# Shaping an antibody Fv against a Geobacteraceae ferredoxin

An aspartate in the middle of three consecutive aspartates marks this site on a ferredoxin from Geobacteraceae. All structures here were computer models of the complex, and the binding outcomes were predicted from them rather than measured.

Target: MTKAPLVDKDVCISCGLCVDNIPDVFRFDDDNKAECFDPNGAAEDVIQSDAIDACPVSCISWSTDPDYLKSFA

Starting Fv: VH: QVQLVQSGAEVKKPGASVKVSCKASGYTVAHYSTHWVRQAPGQGLEWMGRIGRFDGDTKYAPRLQDRVTMTRDTSTSTVYMELSSLRSEDTAVYYCARSIGSNRTEKSVWGQGTTVTVSS VL: DVVMTQSPLSLPVTLGQPASISCKSSQSLQNEYGYNFLNWFQQRPGQSPRRLIYKASDRDSGVPDRFSGSGSGTDFTLKISRVEAEDVGVYYCMQNFQPPRTFGQGTRLEIK

This is the structural model for those sequences.
Amino acid sequence: MTKAPLVDKDVCISCGLCVDNIPDVFRFDDDNKAECFDPNGAAEDVIQSDAIDACPVSCISWSTDPDYLKSFA
Amino acid sequence: QVQLVQSGAEVKKPGASVKVSCKASGYTVAHYSTHWVRQAPGQGLEWMGRIGRFDGDTKYAPRLQDRVTMTRDTSTSTVYMELSSLRSEDTAVYYCARSIGSNRTEKSVWGQGTTVTVSS
Amino acid sequence: DVVMTQSPLSLPVTLGQPASISCKSSQSLQNEYGYNFLNWFQQRPGQSPRRLIYKASDRDSGVPDRFSGSGSGTDFTLKISRVEAEDVGVYYCMQNFQPPRTFGQGTRLEIK
Repeated sequence: MTKAPLVDKDVCISCGLCVDNIPDVFRFDDDNKAECFDPNGAAEDVIQSDAIDACPVSCISWSTDPDYLKSFA
Repeated sequence: QVQLVQSGAEVKKPGASVKVSCKASGYTVAHYSTHWVRQAPGQGLEWMGRIGRFDGDTKYAPRLQDRVTMTRDTSTSTVYMELSSLRSEDTAVYYCARSIGSNRTEKSVWGQGTTVTVSS
Repeated sequence: DVVMTQSPLSLPVTLGQPASISCKSSQSLQNEYGYNFLNWFQQRPGQSPRRLIYKASDRDSGVPDRFSGSGSGTDFTLKISRVEAEDVGVYYCMQNFQPPRTFGQGTRLEIK
């Protein structure tokens, strides 16, 4: 895995659109902020179109940070 | 296959402490928050707190925060809840649970419950 | 703390008849994007609780479609369209919008 979607929790207070659109990839955390829990839960192009591009505050981006990517192991 | 199995029943005297274990199988325990909920005999449910994913950040119900400690041992896939300075009103069934929140794909899984009886 | 008030606290129902349980919160559970952080749980006699409904109206996997949730803001309802014997138990609403998470008192559903 070379990248995963990352929610900027300071920008996106409740990105519920992505949780509803792609519930196999995004969930609410304990503070009701969106987060990615399984970057393999949908195809890359689905994540791009239905979450990243669809987010009304543009709080989701692709991350390549190795420490972030390791958290999914 | 996702399962939470709790330690056995305990009988304690007032002033003692109890530590209940909750062993997870079928998933990586650090990837999910684990919540503790208790239920006194004939009473409703009371949320006690949770230990968070990854770094194990804890949040406790304010009325218990000075007596409750939650910890996690990822090497044994086990979460612990310790309640100190026990009183008779702490007599309850204690449940651990993964995912009591608002997510579709986080299947709600509860332990079988651990009865803690506090009597002199 | 957000106070969750259920009514009725005891609900005797004839088999095959509908049942309705009210849950009211002391504060709105709706975020600024319209999501309602209200869940319903069922606890059958001698069993652990299980989640029935999340986000006020979304049915959990494996929950029969005779269960439905509705409402928004401070007023929520759980309905069972036709009560079956297996539905006996205590039903709890719970909010997870404002810390700490709080439950309603429970509604005991019984067959009369």

Numbering is sequential along each chain. That aspartate, target D30, initially contacted heavy S33, heavy R50 and light R101.

## 1. Heavy R104P, light F37W and N96T

Heavy R104 in CDR-H3 lay against target P23, light F37 in CDR-L1 against target F28 and N32, and the light N96 backbone in CDR-L3 hydrogen-bonded to target N32. With these swaps, predicted affinity was gained, making this design the current lead.

The proline met target R27, both light positions kept their partners, and heavy R50 moved its salt bridge from target D30 to D31. This design alone could not apportion the credit.

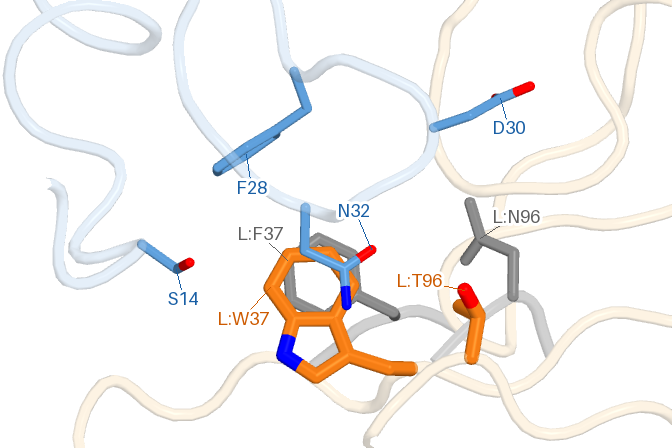
Light F37W and N96T near target S14, F28, D30 and N32, with old side chains gray, new ones orange and target residues blue. Each close-up shows one of several predicted models, with close polar atoms joined by dashes; the text counts only contacts that most of the models share.

## 2. Light W37F

This swap reverted only the tryptophan covering target F28 and N32. For this binder, it hindered predicted binding.

Phenylalanine reached the same residues, so the larger indole probably covered them better.

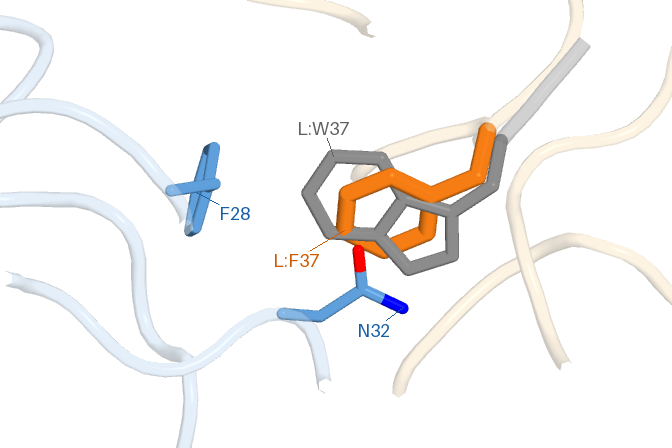
Light W37F near target F28 and N32, with the old binder superposed on the new pose.

## 3. Heavy Y32W, G101N and S102N

Heavy Y32 in CDR-H1 grazed target R27. The heavy G101 and S102 backbones hydrogen-bonded to target D30, and the serine also to target N32. The combination appeared detrimental to modeled binding.

No reliable pose emerged, so crowding around the aspartate was only a guess.

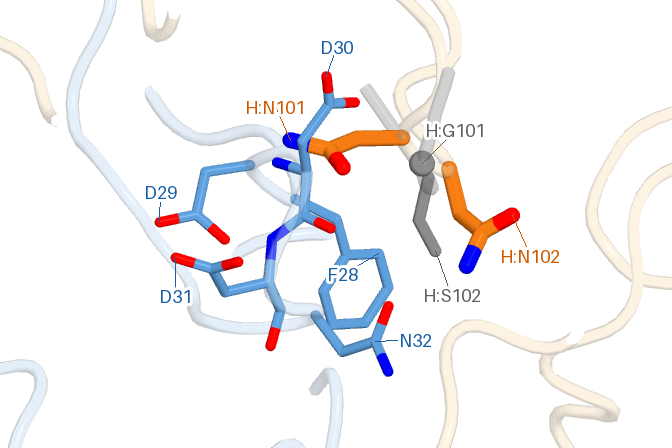
Heavy S102N and G101N placed on the earlier pose, near target F28, D29, D30, D31 and N32.

## 4. Heavy R53D

Heavy R53 in CDR-H2 sat near another positive charge, target R27. As a result of the swap, computed affinity rose, and this became the current lead.

The aspartate formed a salt bridge with target K9. That pairing and the relieved repulsion presumably outweighed its closeness to target D29 and E35.

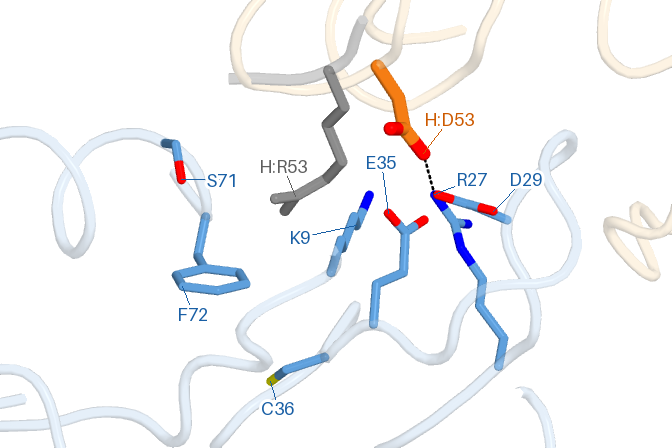
Heavy R53D among target K9, R27, D29 and E35.

## 5. Heavy Y32D and G101S, light W37F

Heavy Y32 brushed target R27, the heavy G101 backbone held target D30, and light W37 covered target F28 and N32. Together, the swaps greatly hindered predicted binding.

The serine hydrogen-bonded to target D30, but the pose shifted, and the heavy I100 bond to that aspartate and the bridge to target K9 disappeared. Light W37F, unfavorable alone, probably contributed.

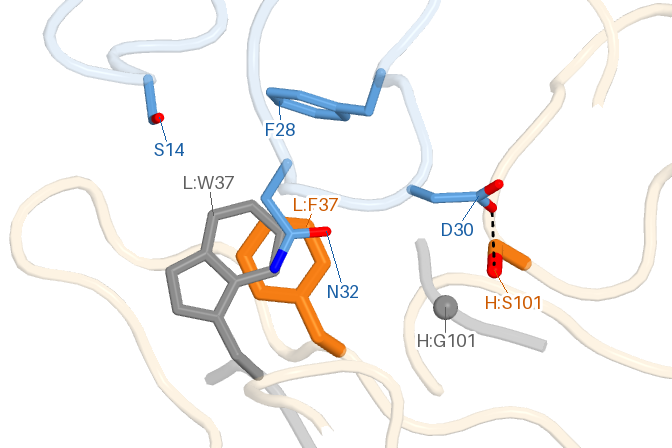
Light W37F and heavy G101S with target S14, F28, D30 and N32.

## 6. Light N31K

Light N31 in CDR-L1 hydrogen-bonded to the target S14 backbone. Lysine appeared detrimental to computed binding.

It found no stable partner, and the salt bridges to target K9 and D31 were lost. The short amide seemed better matched to a nearby backbone.

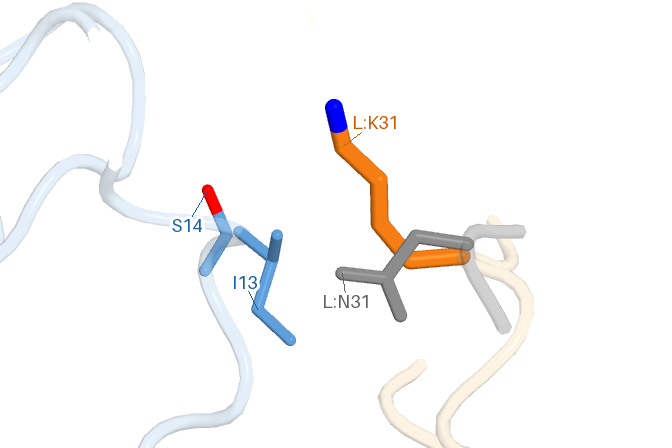
Light N31K beside target I13 and S14.

## 7. Heavy D53H

Heavy D53 paired with target K9, close to target D29 and E35. With histidine there, predicted affinity fell.

A hydrogen bond to target E35 replaced the salt bridge, apparently a poor exchange.

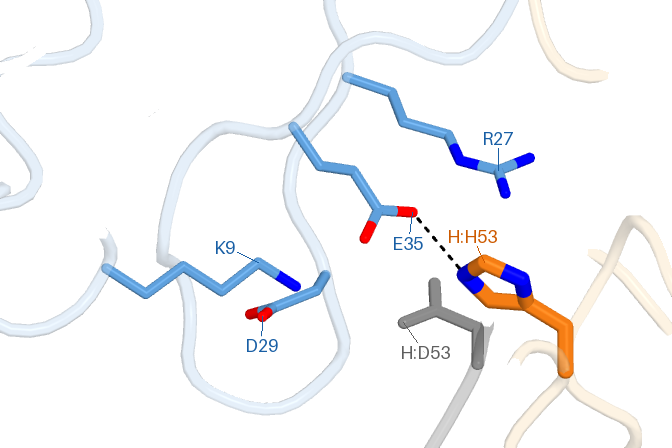
Heavy D53H with target K9, R27, D29 and E35.

## 8. Light Y35L

Light Y35 in CDR-L1 rested on target G16 and F28 and hydrogen-bonded to target D20. The swap hindered modeled binding.

Leucine only skimmed the surface, probably lacking the ring's reach, and the bridges to target K9 and D31 broke.

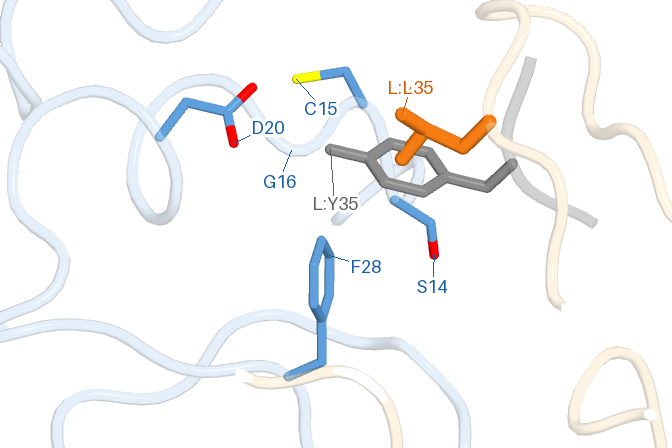
Light Y35L near target S14, C15, G16, D20 and F28.

## 9. Heavy T28N and H31R

In CDR-H1, heavy T28 had no lasting contact, while heavy H31 hydrogen-bonded to the target S71 backbone. The pair appeared beneficial to predicted binding and was carried forward.

Heavy N28 now bonded to that backbone. Heavy R31 lay along target S71 and F72 and hydrogen-bonded to target R27, C36 and S71, while heavy F54 settled against target D67 and Y68. Fuller coverage of this helix likely helped, though neither swap was tested alone.

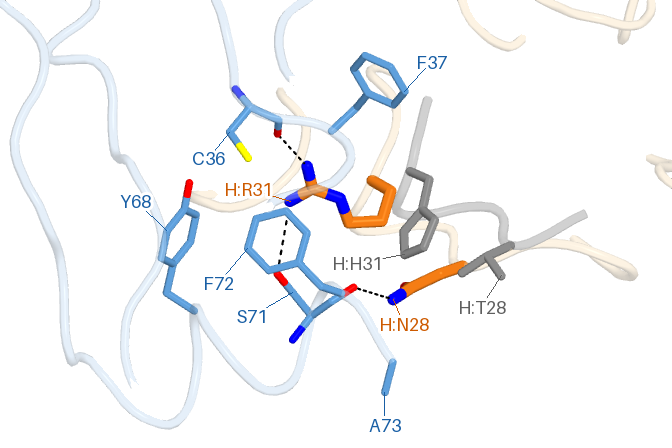
Heavy H31R and T28N near target C36, Y68, S71 and F72.

## 10. Light Y35N

In the current lead, light Y35 still covered target G16 and F28. As a result of this swap, predicted affinity dropped sharply.

Asparagine made only glancing contacts. With leucine also unfavorable, the broad ring seemed to be what mattered.

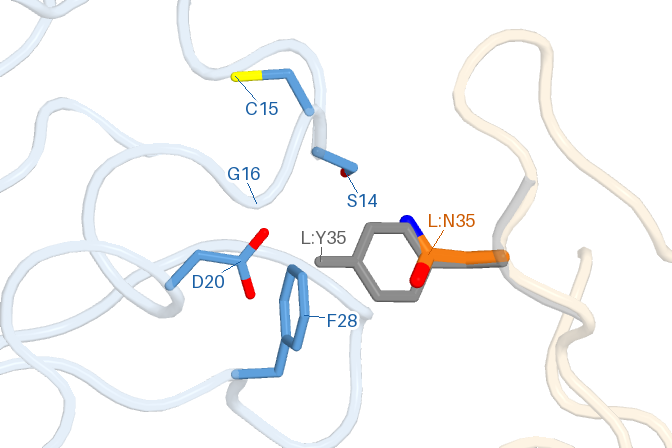
Light Y35N beside target S14, C15, G16, D20 and F28.

## 11. Heavy N28D, light W37T

Heavy N28 bonded to the target S71 backbone, and light W37 lay over target F28 and N32. These swaps severely hindered computed binding.

The pose was too uncertain to interpret. Losing the indole was a plausible cause, but the new charge could not be excluded.

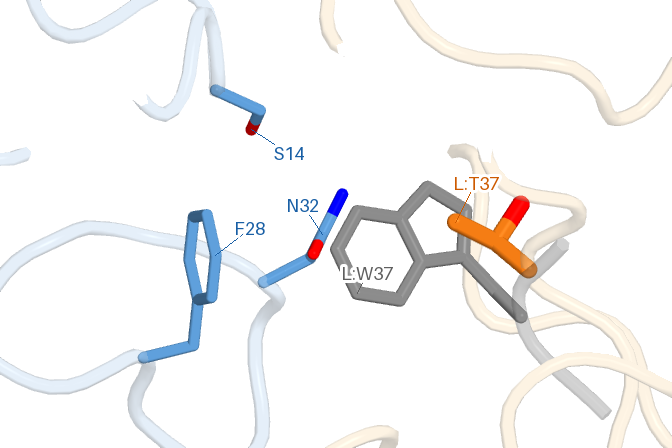
Light W37T with target S14, F28 and N32.

## 12. Light Y33L

Light Y33 in CDR-L1 spanned target I13 and C15. Leucine appeared strongly detrimental to predicted binding.

It kept only target C15, and heavy N103 and P104 lost contacts too, suggesting that the ring helped seat the whole Fv.

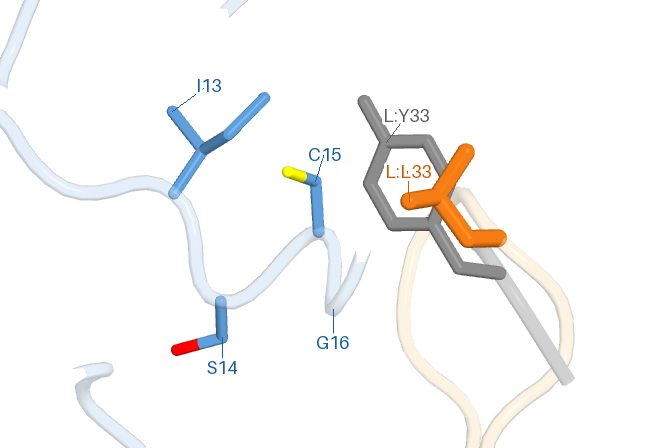
Light Y33L near target I13, S14, C15 and G16.

## 13. Heavy S102G, light R101H

Heavy S102 hydrogen-bonded to target D30 and N32. Light R101 in CDR-L3 bonded to the target D30 backbone and paired with target D31. With both swapped, modeled affinity declined.

Neither replacement did more than brush the target, and either set of lost polar contacts could have been responsible.

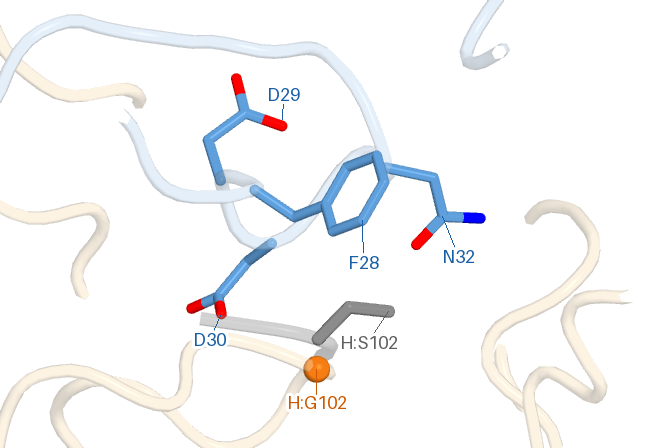
Heavy S102G beside target F28, D29, D30 and N32.

## 14. Heavy R50N, light Y33V

Heavy R50 in CDR-H2 formed a salt bridge with target D31, and light Y33 covered target I13 and C15. The pair greatly hindered predicted binding.

Asparagine gave up the bridge, and valine reached only target C15. That echoed the leucine at light 33, although the two effects could not be separated.

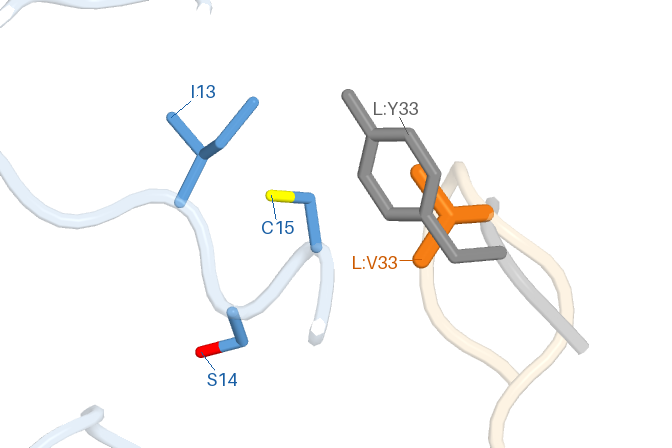
Light Y33V with target I13, S14 and C15.

## 15. Heavy N103D

Heavy N103 in CDR-H3 lay against target R27 and D29, its backbone bonded to target D30. Aspartate appeared detrimental to computed binding.

It kept those contacts and added a salt bridge to target R27, but repulsion from target D30 and E35 probably cost more.

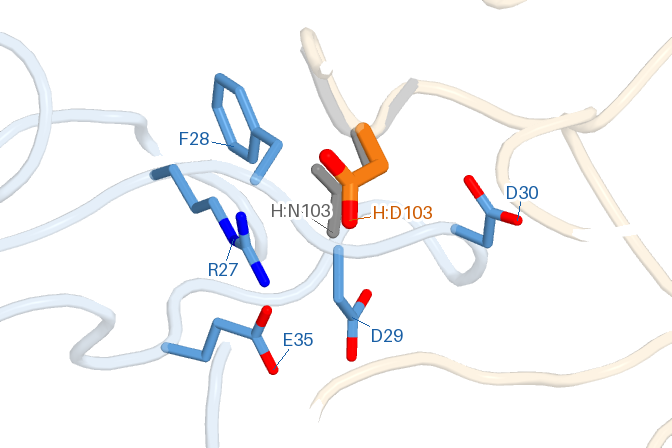
Heavy N103D among target R27, F28, D29, D30 and E35.

## 16. Heavy S99L and N103R, light W37F

The heavy S99 and N103 backbones both held target D30, while light W37 covered target F28 and N32. As a result of these swaps, much predicted affinity was lost.

Leucine made no steady contact, and arginine reached toward target D24, F37 and D38. The backbone bonds from heavy 99–103 to target D30 vanished, which likely compounded the loss of the indole.

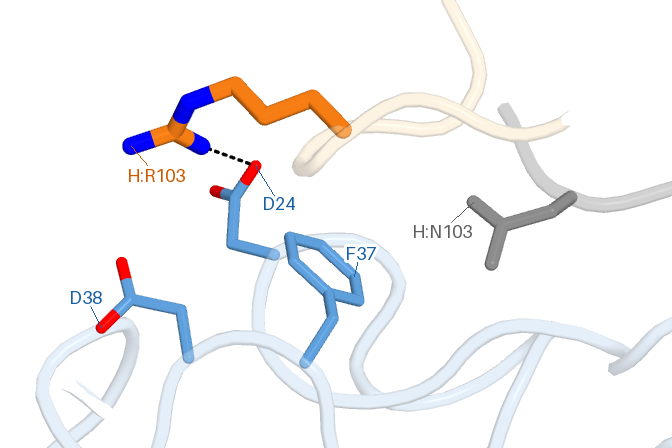
Heavy N103R near target D24, F37 and D38, with the old binder superposed on the new pose.

## 17. Heavy A30L

Heavy A30 in CDR-H1 had no persistent target contact. For this binder, leucine helped predicted binding and was kept.

It rested against target S71, where heavy R31 gave up its packing but kept its hydrogen bond. The longer side chain probably filled space beside the helix.

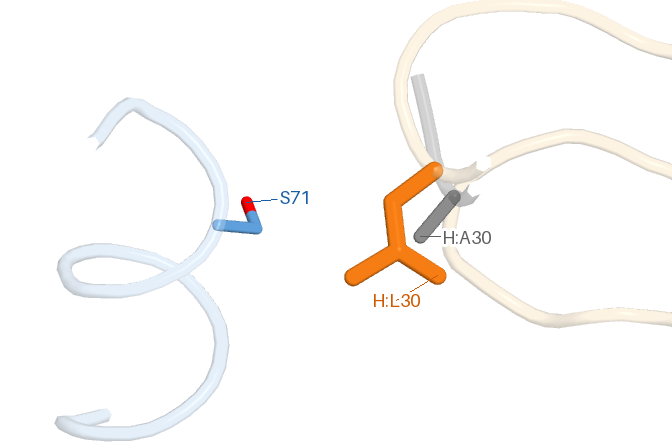
Heavy A30L beside target S71.

## What this target wants from a binder

Design 17 was the best overall, with far better predicted binding than the start. It carried heavy T28N, A30L, H31R, R53D and R104P, plus light F37W and N96T.

Final Fv: VH: QVQLVQSGAEVKKPGASVKVSCKASGYNVLRYSTHWVRQAPGQGLEWMGRIGDFDGDTKYAPRLQDRVTMTRDTSTSTVYMELSSLRSEDTAVYYCARSIGSNPTEKSVWGQGTTVTVSS VL: DVVMTQSPLSLPVTLGQPASISCKSSQSLQNEYGYNWLNWFQQRPGQSPRRLIYKASDRDSGVPDRFSGSGSGTDFTLKISRVEAEDVGVYYCMQTFQPPRTFGQGTRLEIK

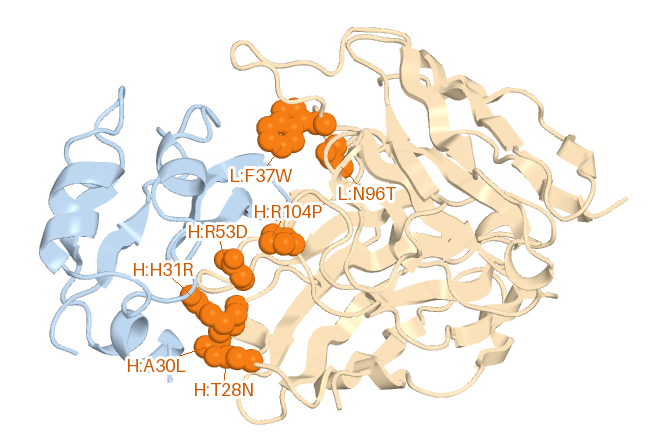
The final complex, with the target pale blue, the binder pale orange and side chains changed from the start as orange spheres.

The predictions favored a CDR-H3 backbone wrapped around target D30, with small residues retained at heavy 99, 101 and 102 and a neutral asparagine at heavy 103. Nearby, they favored arginines at heavy 50 and light 101 for target D31, and aspartate at heavy 53 for target K9. Heavy N28, L30, R31 and F54 covered the helix around target S71.

On the light chain, the preference was for a short amide at 31, tyrosines at 33 and 35, and tryptophan at 37. The models argued against shrinking those rings, placing an acid at heavy 103, or giving up the backbone grip on target D30 for salt bridges elsewhere.